# Designing a minibinder against the arginine repressor

The target is the arginine repressor of the Enterobacter cloacae complex, possibly just one of its domains.

Target sequence: MNPQLRPAPDAARTVSEMVVSVEHNSEFILIHTVAGYGRAVARILDYHQLPEILGVVAGSSIVWVAPRVVKRTALVHKQINYFTQNALIFTKNRLH

Starting minibinder: QSRKNYPRFIELPESPEEITAEWLADFRAFVEAKEANGDMKEGAAMLRESLREYEAIYRRAQQ

Modelled complex:
Amino acid sequence: MNPQLRPAPDAARTVSEMVVSVEHNSEFILIHTVAGYGRAVARILDYHQLPEILGVVAGSSIVWVAPRVVKRTALVHKQINYFTQNALIFTKNRLH
Amino acid sequence: QSRKNYPRFIELPESPEEITAEWLADFRAFVEAKEANGDMKEGAAMLRESLREYEAIYRRAQQ
């Protein structure tokens, strides 16, 4: 069965619906995601090219984010929270 | 060496088969860049330990 049989309309959901938490320790940020969405969240974050992010490591349910300047980790944490609340991700219709 | 370009985006392998020499080289360069940054001590240590684990899996698969 092709799961794409009824593809419309996809709900445009915020990235935050796939995010469990966004935490930091004053050196780096950890984004915990719904299982299987870590890479997707990380790819969307990476595509937006946020200038305060130096690099990203994406796992299945976790995204590790390196701030460009460690002293600005809290700022990057705030930027990521804003990003996850406002950036969109397309998901399958979950009616059934 | 600290000025070399390196990937800004690393996807962790989900299976041993995804651990290739190419992927390890990318991850190693990423980790080394973060270590050279100098202001991220705990984060860099966590990355280094992770790199060592993937390298061990790769090395074992080469036997």

Every structure and every effect on binding described here is predicted by computation, not measured.

## The binder's strand and the loop facing target E27

Step 1 makes the binder mutations L12F, F30Q and E42D, and scores far below the starting design, which remains the current lead. In that design, L12 pairs its backbone with target A58 and rests against V57 and G59, while binder F30 covers target G55, V57 and W64. The variant has no reliable modelled placement, so its contacts cannot be read. Crowding at position 12 and a polar glutamine on a hydrophobic patch are both plausible causes.

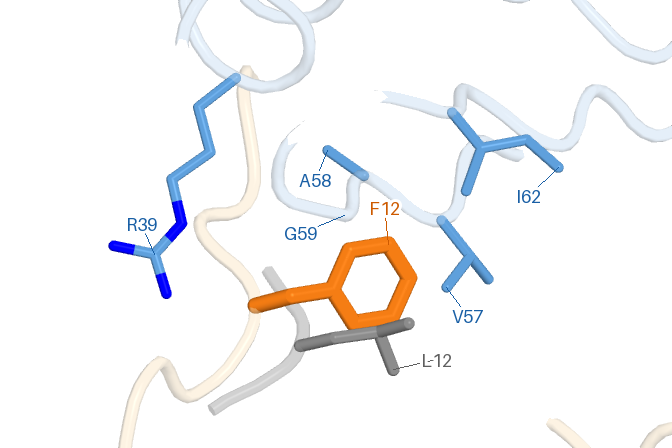
L12F laid onto the starting design's pose, with the old side chain in gray, the new one in orange, and target R39, V57, A58, G59 and I62 in blue. The close-ups each come from a single predicted structure, whose polar contacts are dashed; the description keeps to bonds found in a majority of the models.

Step 2, E14R with E42I, is a predicted gain and becomes the current lead. Binder E42 placed a negative charge near target E27. Isoleucine keeps the backbone hydrogen bond to E27 and packs against it without that repulsion, which may explain the gain. E14R looks unfavorable on charge, since it trades a salt bridge with target R39 for a positive group near R39 and R43, though it still packs on R39. Neither mutation is tested alone.

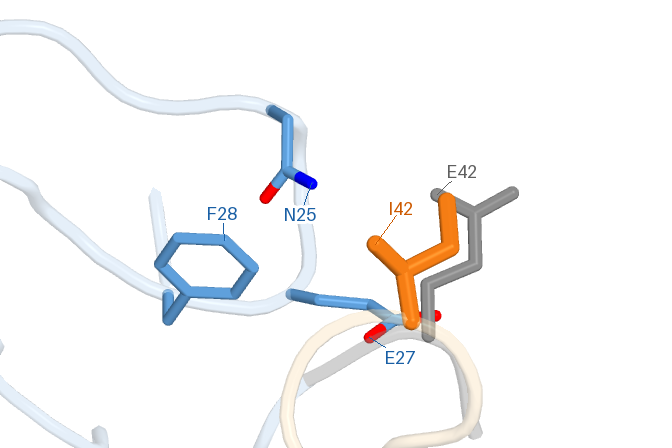
E42I beside target N25, E27 and F28.

## The patch around target L54, A66 and V70

Step 3 introduces Y6F and M40Y, and is inferior by the score. Binder position 6 makes no lasting contact with either side chain. In the loop before the binder's second helix, M40 lay against target E27, W64, A66 and V70. Tyrosine keeps A66 and V70, reaches L54 and hydrogen-bonds to the backbone of P67, but leaves E27 and W64. Both mutations are set aside.

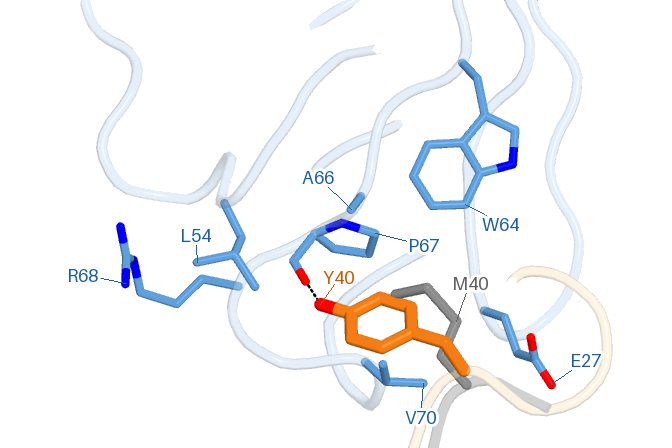
M40Y among target E27, L54, W64, A66, P67, R68 and V70.

Step 4 combines Y6F and M40Y with K34V, and scores above the current lead, replacing it. K34, in the binder's first helix, lay on target L54 and A66, whereas valine only grazes L54. Binder F6 now packs on L54, and Y40 settles against target E27, A66, P67 and V70, still bonded to the P67 backbone.

Only K34V separates this variant from step 3, so it makes the difference in this background. A reasonable inference is that shortening the lysine lets the aromatic rings fit around the patch. A residue can help even while losing contacts of its own.

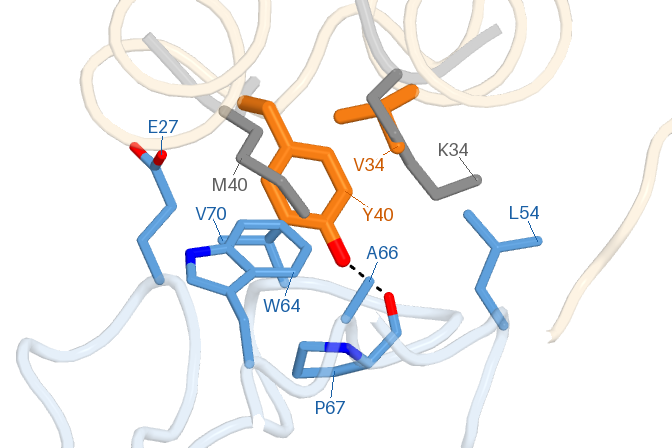
M40Y and K34V with target E27, L54, W64, A66, P67 and V70.

## The strand pairing and its flanks

Step 5 tries F6I, F9I and A44R, and scores about level with the current lead, which stays. On the binder's strand, I9 touches the same target residues as F9: A42, R43 and D46 in a helix, and V56 in a strand. This groove apparently accepts a sizeable hydrophobic side chain without needing a ring. I6 loses touch with target L54, and binder position 44 remains at the fringe of target E27.

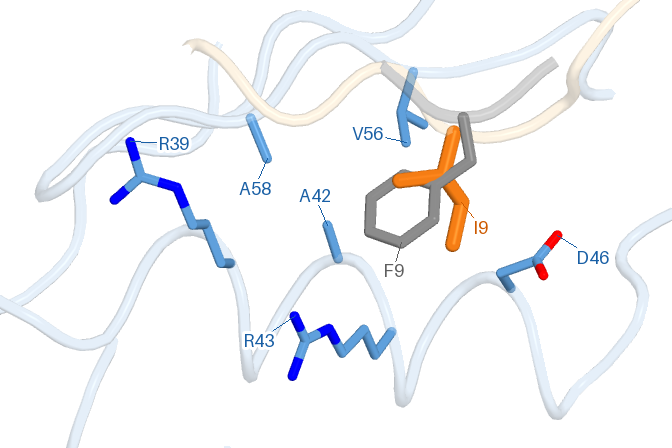
F9I near target R39, A42, R43, D46, V56 and A58.

With L12I, I42T and A44V, step 6 is predicted to bind worse and is dropped. Binder I12 keeps leucine's contacts with target V57, A58 and G59, but loses the backbone hydrogen bond to R39, perhaps because branching next to the backbone shifts the loop. T42 still bonds to target E27 but gives up the packing on F28 that I42 has in the current lead. V44 makes no lasting contact.

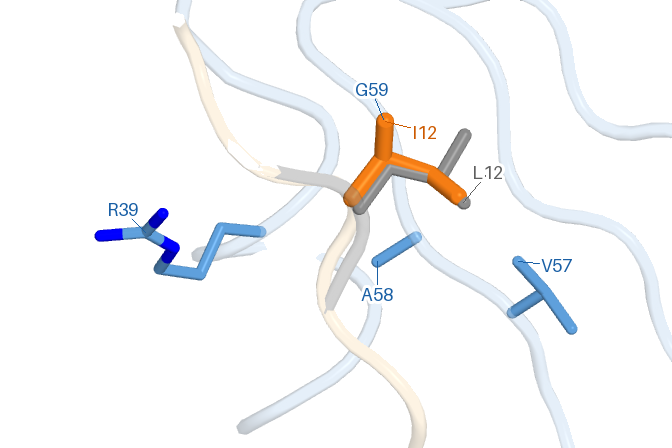
L12I against target R39, V57, A58 and G59.

Step 7 brings I10E, V34P and K41R, for a large predicted loss that leaves the current lead in place. Binder I10 sits at the center of the strand pairing, bonding backbone to backbone with target V56 and A58 and packing on V57. No dependable complex emerges for the variant, so explanations rest on general chemistry. Glutamate would put a charge against a hydrophobic surface, and proline at 34 could disrupt the binder's helix.

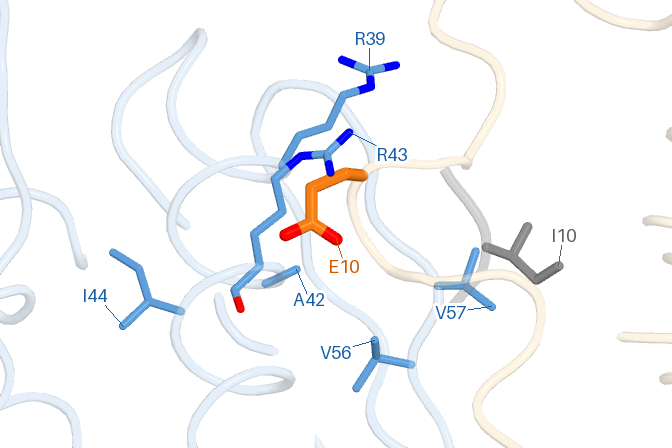
I10E laid onto the current lead's pose, with target R39, A42, R43, I44, V56 and V57.

Step 8 carries L12W, R14D and V34W. It scores far below the current lead and is discarded. Binder W12 retains leucine's contacts, D14 forms a salt bridge with target R39, and W34 spreads over target F28, L54, W64 and A66. These contacts do not explain the result, although the tryptophans may be too bulky to fit without strain.

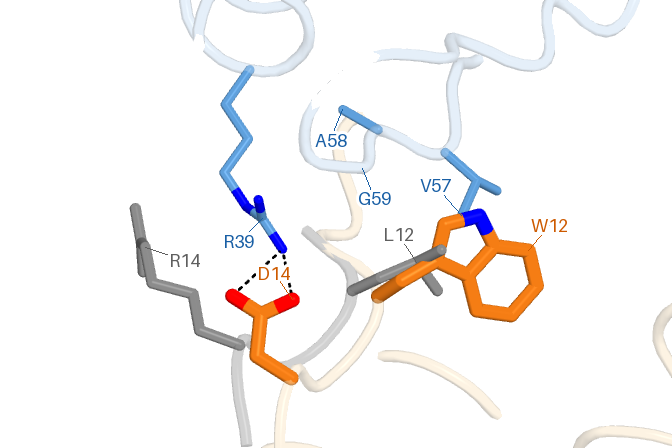
L12W and R14D with target R39, V57, A58 and G59.

## The ends and middle of the target's sheet

Step 9, R14Y plus Y40N, is a predicted loss and is not kept. Binder Y14 packs on target R39 and hydrogen-bonds to it, removing the like-charge pairing. N40 bonds to the backbone of target E27 and touches V70, but abandons A66 and P67. Asparagine may be too small and polar to cover this largely nonpolar patch.

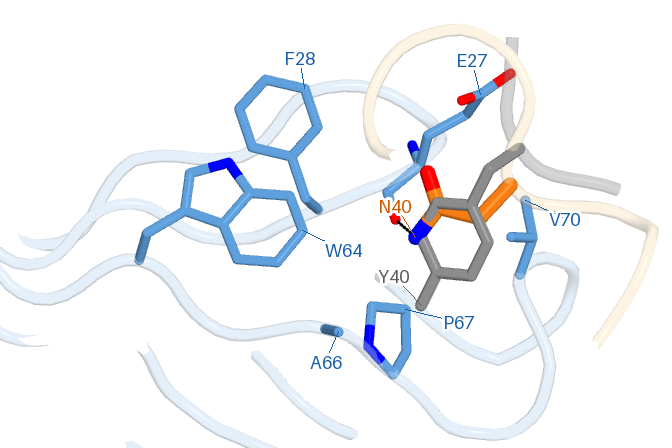
Y40N near target E27, F28, W64, A66, P67 and V70.

Step 10 applies F9I, F30L and K41Y with no clear change in score, so the current lead holds. Binder I9 again sits against target A42, R43 and D46. L30 only brushes the target strand at G55 to V57 and loses phenylalanine's contact with W64, suggesting that a smaller side chain is tolerated here if it stays hydrophobic. Position 41 bonds to target E27 through its backbone, which tyrosine preserves.

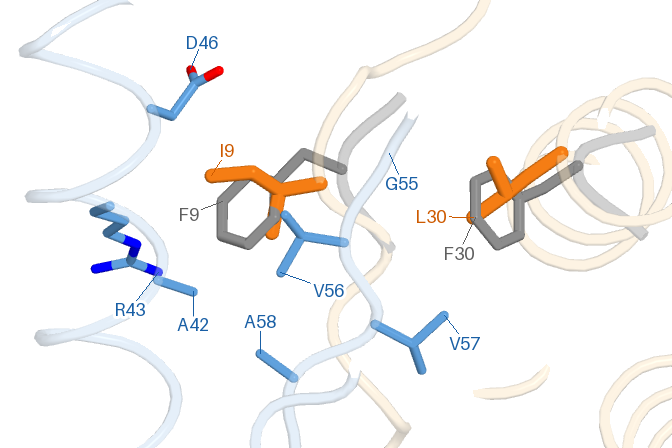
F9I and F30L with target A42, R43, D46, G55, V56, V57 and A58.

Step 11 tests R14D, E17R and Y40L, and roughly ties with the current lead without replacing it. Binder L40 loses the bond to the target's P67 backbone but covers E27, W64, A66 and V70, as methionine did. Hydrophobic coverage may therefore matter more than that bond. D14 makes its salt bridge with target R39 without a net predicted gain, and position 17 stays clear of the target.

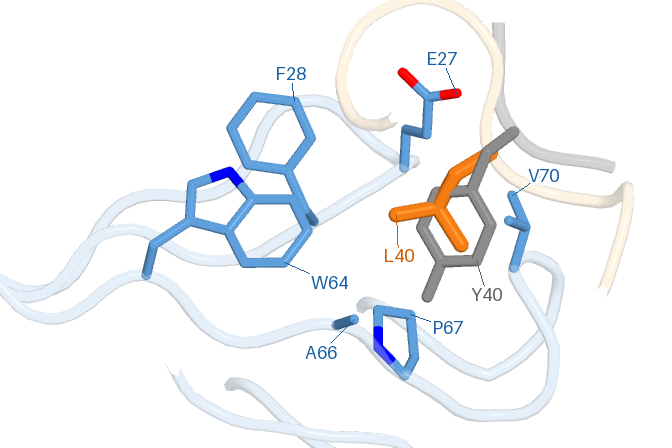
Y40L beside target E27, F28, W64, A66, P67 and V70.

For step 12, F6L, L12Q and F27Y leave predicted binding about the same, and none is carried forward. Binder Q12 preserves all of leucine's contacts, including the backbone bond to target R39. Since the variants with F, I and W all score lower, this position may be more sensitive to shape than to polarity. L6 moves from target L54 to Q49, and binder position 27 still just skims target V57.

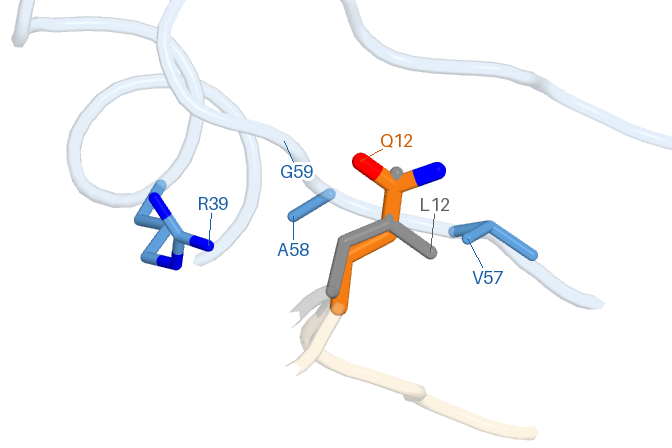
L12Q alongside target R39, V57, A58 and G59.

## The target's helix and the binder's periphery

Step 13, with F9Y, E11L and R14D, scores below the current lead and is set aside. Binder Y9 adds hydrogen bonds to target R39 and R43 but no longer reaches V56. L11 keeps packing on R39 while losing glutamate's salt bridge to R43, and D14 pairs with R39. Because R14D also appears in the neutral step 11, suspicion falls more on positions 9 and 11.

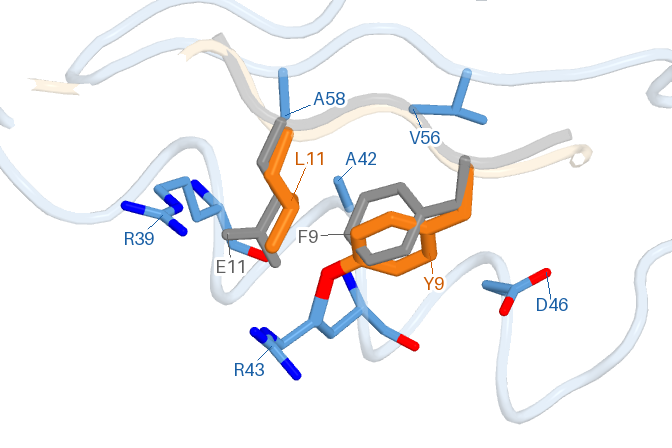
F9Y and E11L with target R39, A42, R43, D46, V56 and A58.

Step 14 introduces N5P, A45R and R52E, is superior by the score, and becomes the current lead. None of these binder positions holds a steady target contact before or after. Elsewhere, binder R8 gains a salt bridge with target D46 and a hydrogen bond to the I53 backbone, and F30 extends to target V56. The effect seems indirect: proline might stiffen the loop leading to R8, or the charge changes might steady the binder's second helix.

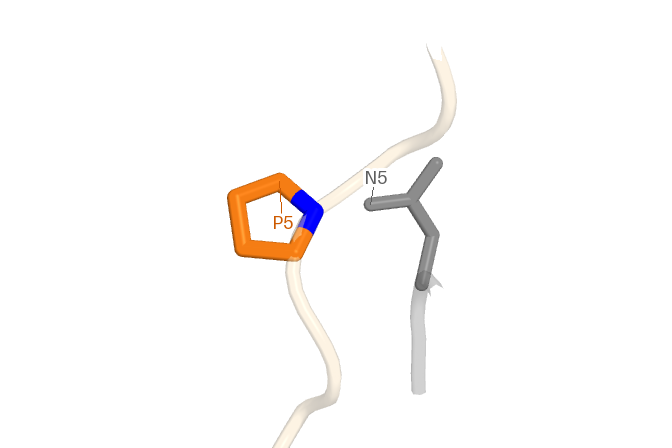
N5P on the binder, with no target residue close enough to be drawn.

Step 15 makes F9A, R14S and K41R, and is predicted to bind far worse, so the current lead stands. Binder A9 touches only target D46, giving up A42, R43 and V56. S14 loses contact with target R39, while R41 keeps the backbone bond to target E27. The emptied groove is a likely cause, though the loss at position 14 may contribute.

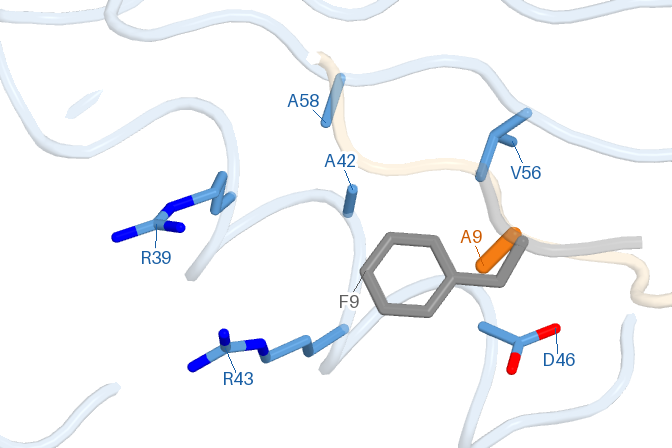
F9A facing target R39, A42, R43, D46, V56 and A58.

In step 16, R14A and M46L produce a large predicted loss and are discarded. Binder A14 no longer reaches target R39, L12 loses its backbone bond to R39, and R8 loses its bond to target I53. L46 keeps methionine's contact with target F28 and adds W64. Together with step 15, this suggests that position 14 needs a side chain able to engage R39, although a poor fit of L46 cannot be excluded.

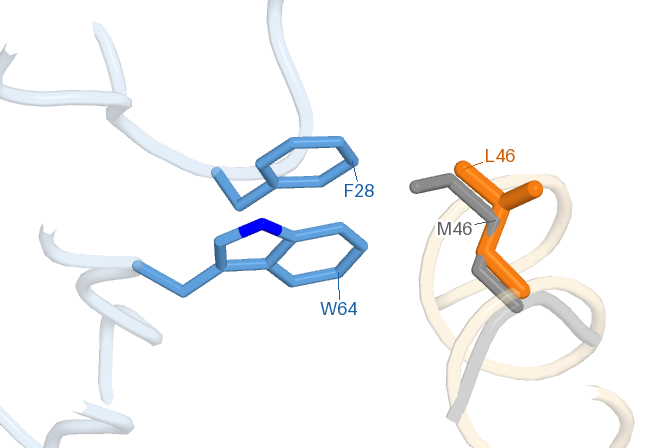
M46L next to target F28 and W64.

Step 17, combining F9H, Y40G and I42W, is inferior by the score and is not retained. Binder H9 keeps phenylalanine's contacts, though it is more polar. G40 makes only glancing contact with target E27 and V70, leaving A66 and P67 uncovered, which echoes the asparagine in step 9. W42 retains the backbone bond to target E27 and packs there instead of on F28.

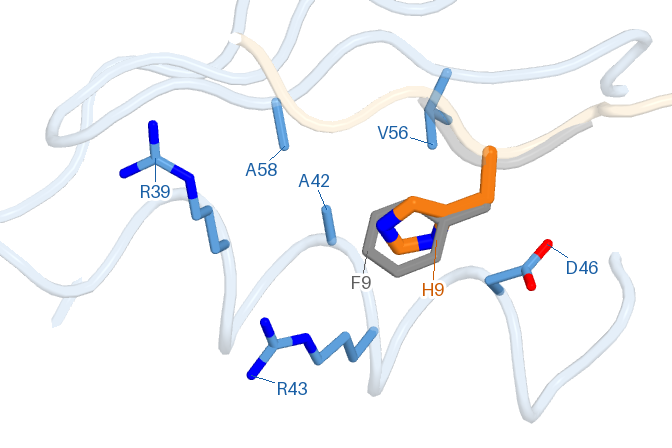
F9H near target R39, A42, R43, D46, V56 and A58.

Step 18 tries R8K, E11I and F30H, and scores far below the current lead, which is unchanged. Binder K8 still pairs its backbone with target V56 but loses arginine's links to D46 and I53. I11 gives up the salt bridge to target R43. H30 touches only target G55, leaving V56, V57 and W64. Polar anchors and hydrophobic cover disappear together, so the blame cannot be divided.

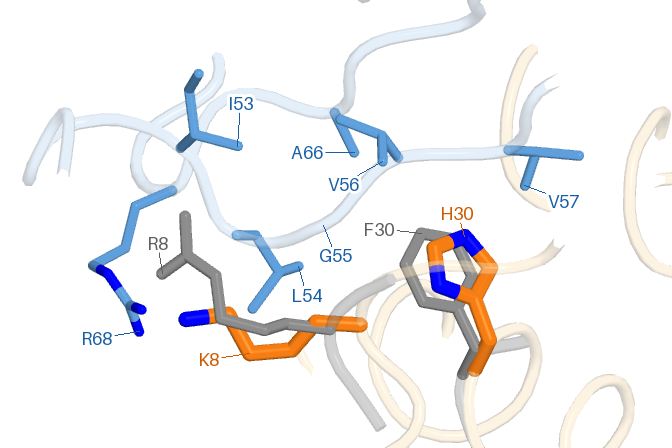
R8K and F30H with target I53, L54, G55, V56, V57, A66 and R68.

## What the target wants from a binder

The best design is that of step 14, which scores far above the start and has a confidently predicted interface. It carries N5P, Y6F, E14R, K34V, M40Y, E42I, A45R and R52E.

Final sequence: QSRKPFPRFIELPRSPEEITAEWLADFRAFVEAVEANGDYKIGARMLRESLEEYEAIYRRAQQ

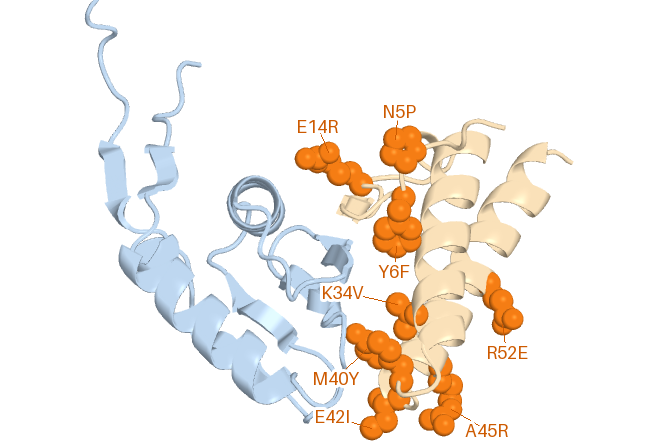
The whole final complex, with the target in pale blue, the binder in pale orange, and side chains that differ from the start as orange spheres.

Most mutations come in groups, so the preferences at single positions are inferences. The predictions favor a binder whose residues 8 to 12 pair with the target strand at V56 to A58. Along that stretch they favor arginine at 8 for target D46 and I53, phenylalanine or isoleucine at 9 for the groove beside the helix, isoleucine at 10 against V57, and glutamate at 11 for R43. Leucine or glutamine suits 12, and position 14 needs to reach target R39, though not necessarily with an opposite charge.

Across the target's sheet, the predictions favor phenylalanine or leucine at binder position 30, and tyrosine or leucine at 40 over target A66 and V70, with a compact valine at 34. Binder residues 41 to 43 hold target E27 through their backbone, with isoleucine preferred at 42, while M46 and L47 cover target F28 and W64.

The predictions argue against large rings at binder position 12, tiny side chains at 9, 14 or 40, polar replacements at 10 or 30, proline or tryptophan at 34, and an acid at 42 beside target E27. Extra contacts alone do not ensure a predicted gain, and positions that never touch the target can still affect how well the interface is modelled to hold.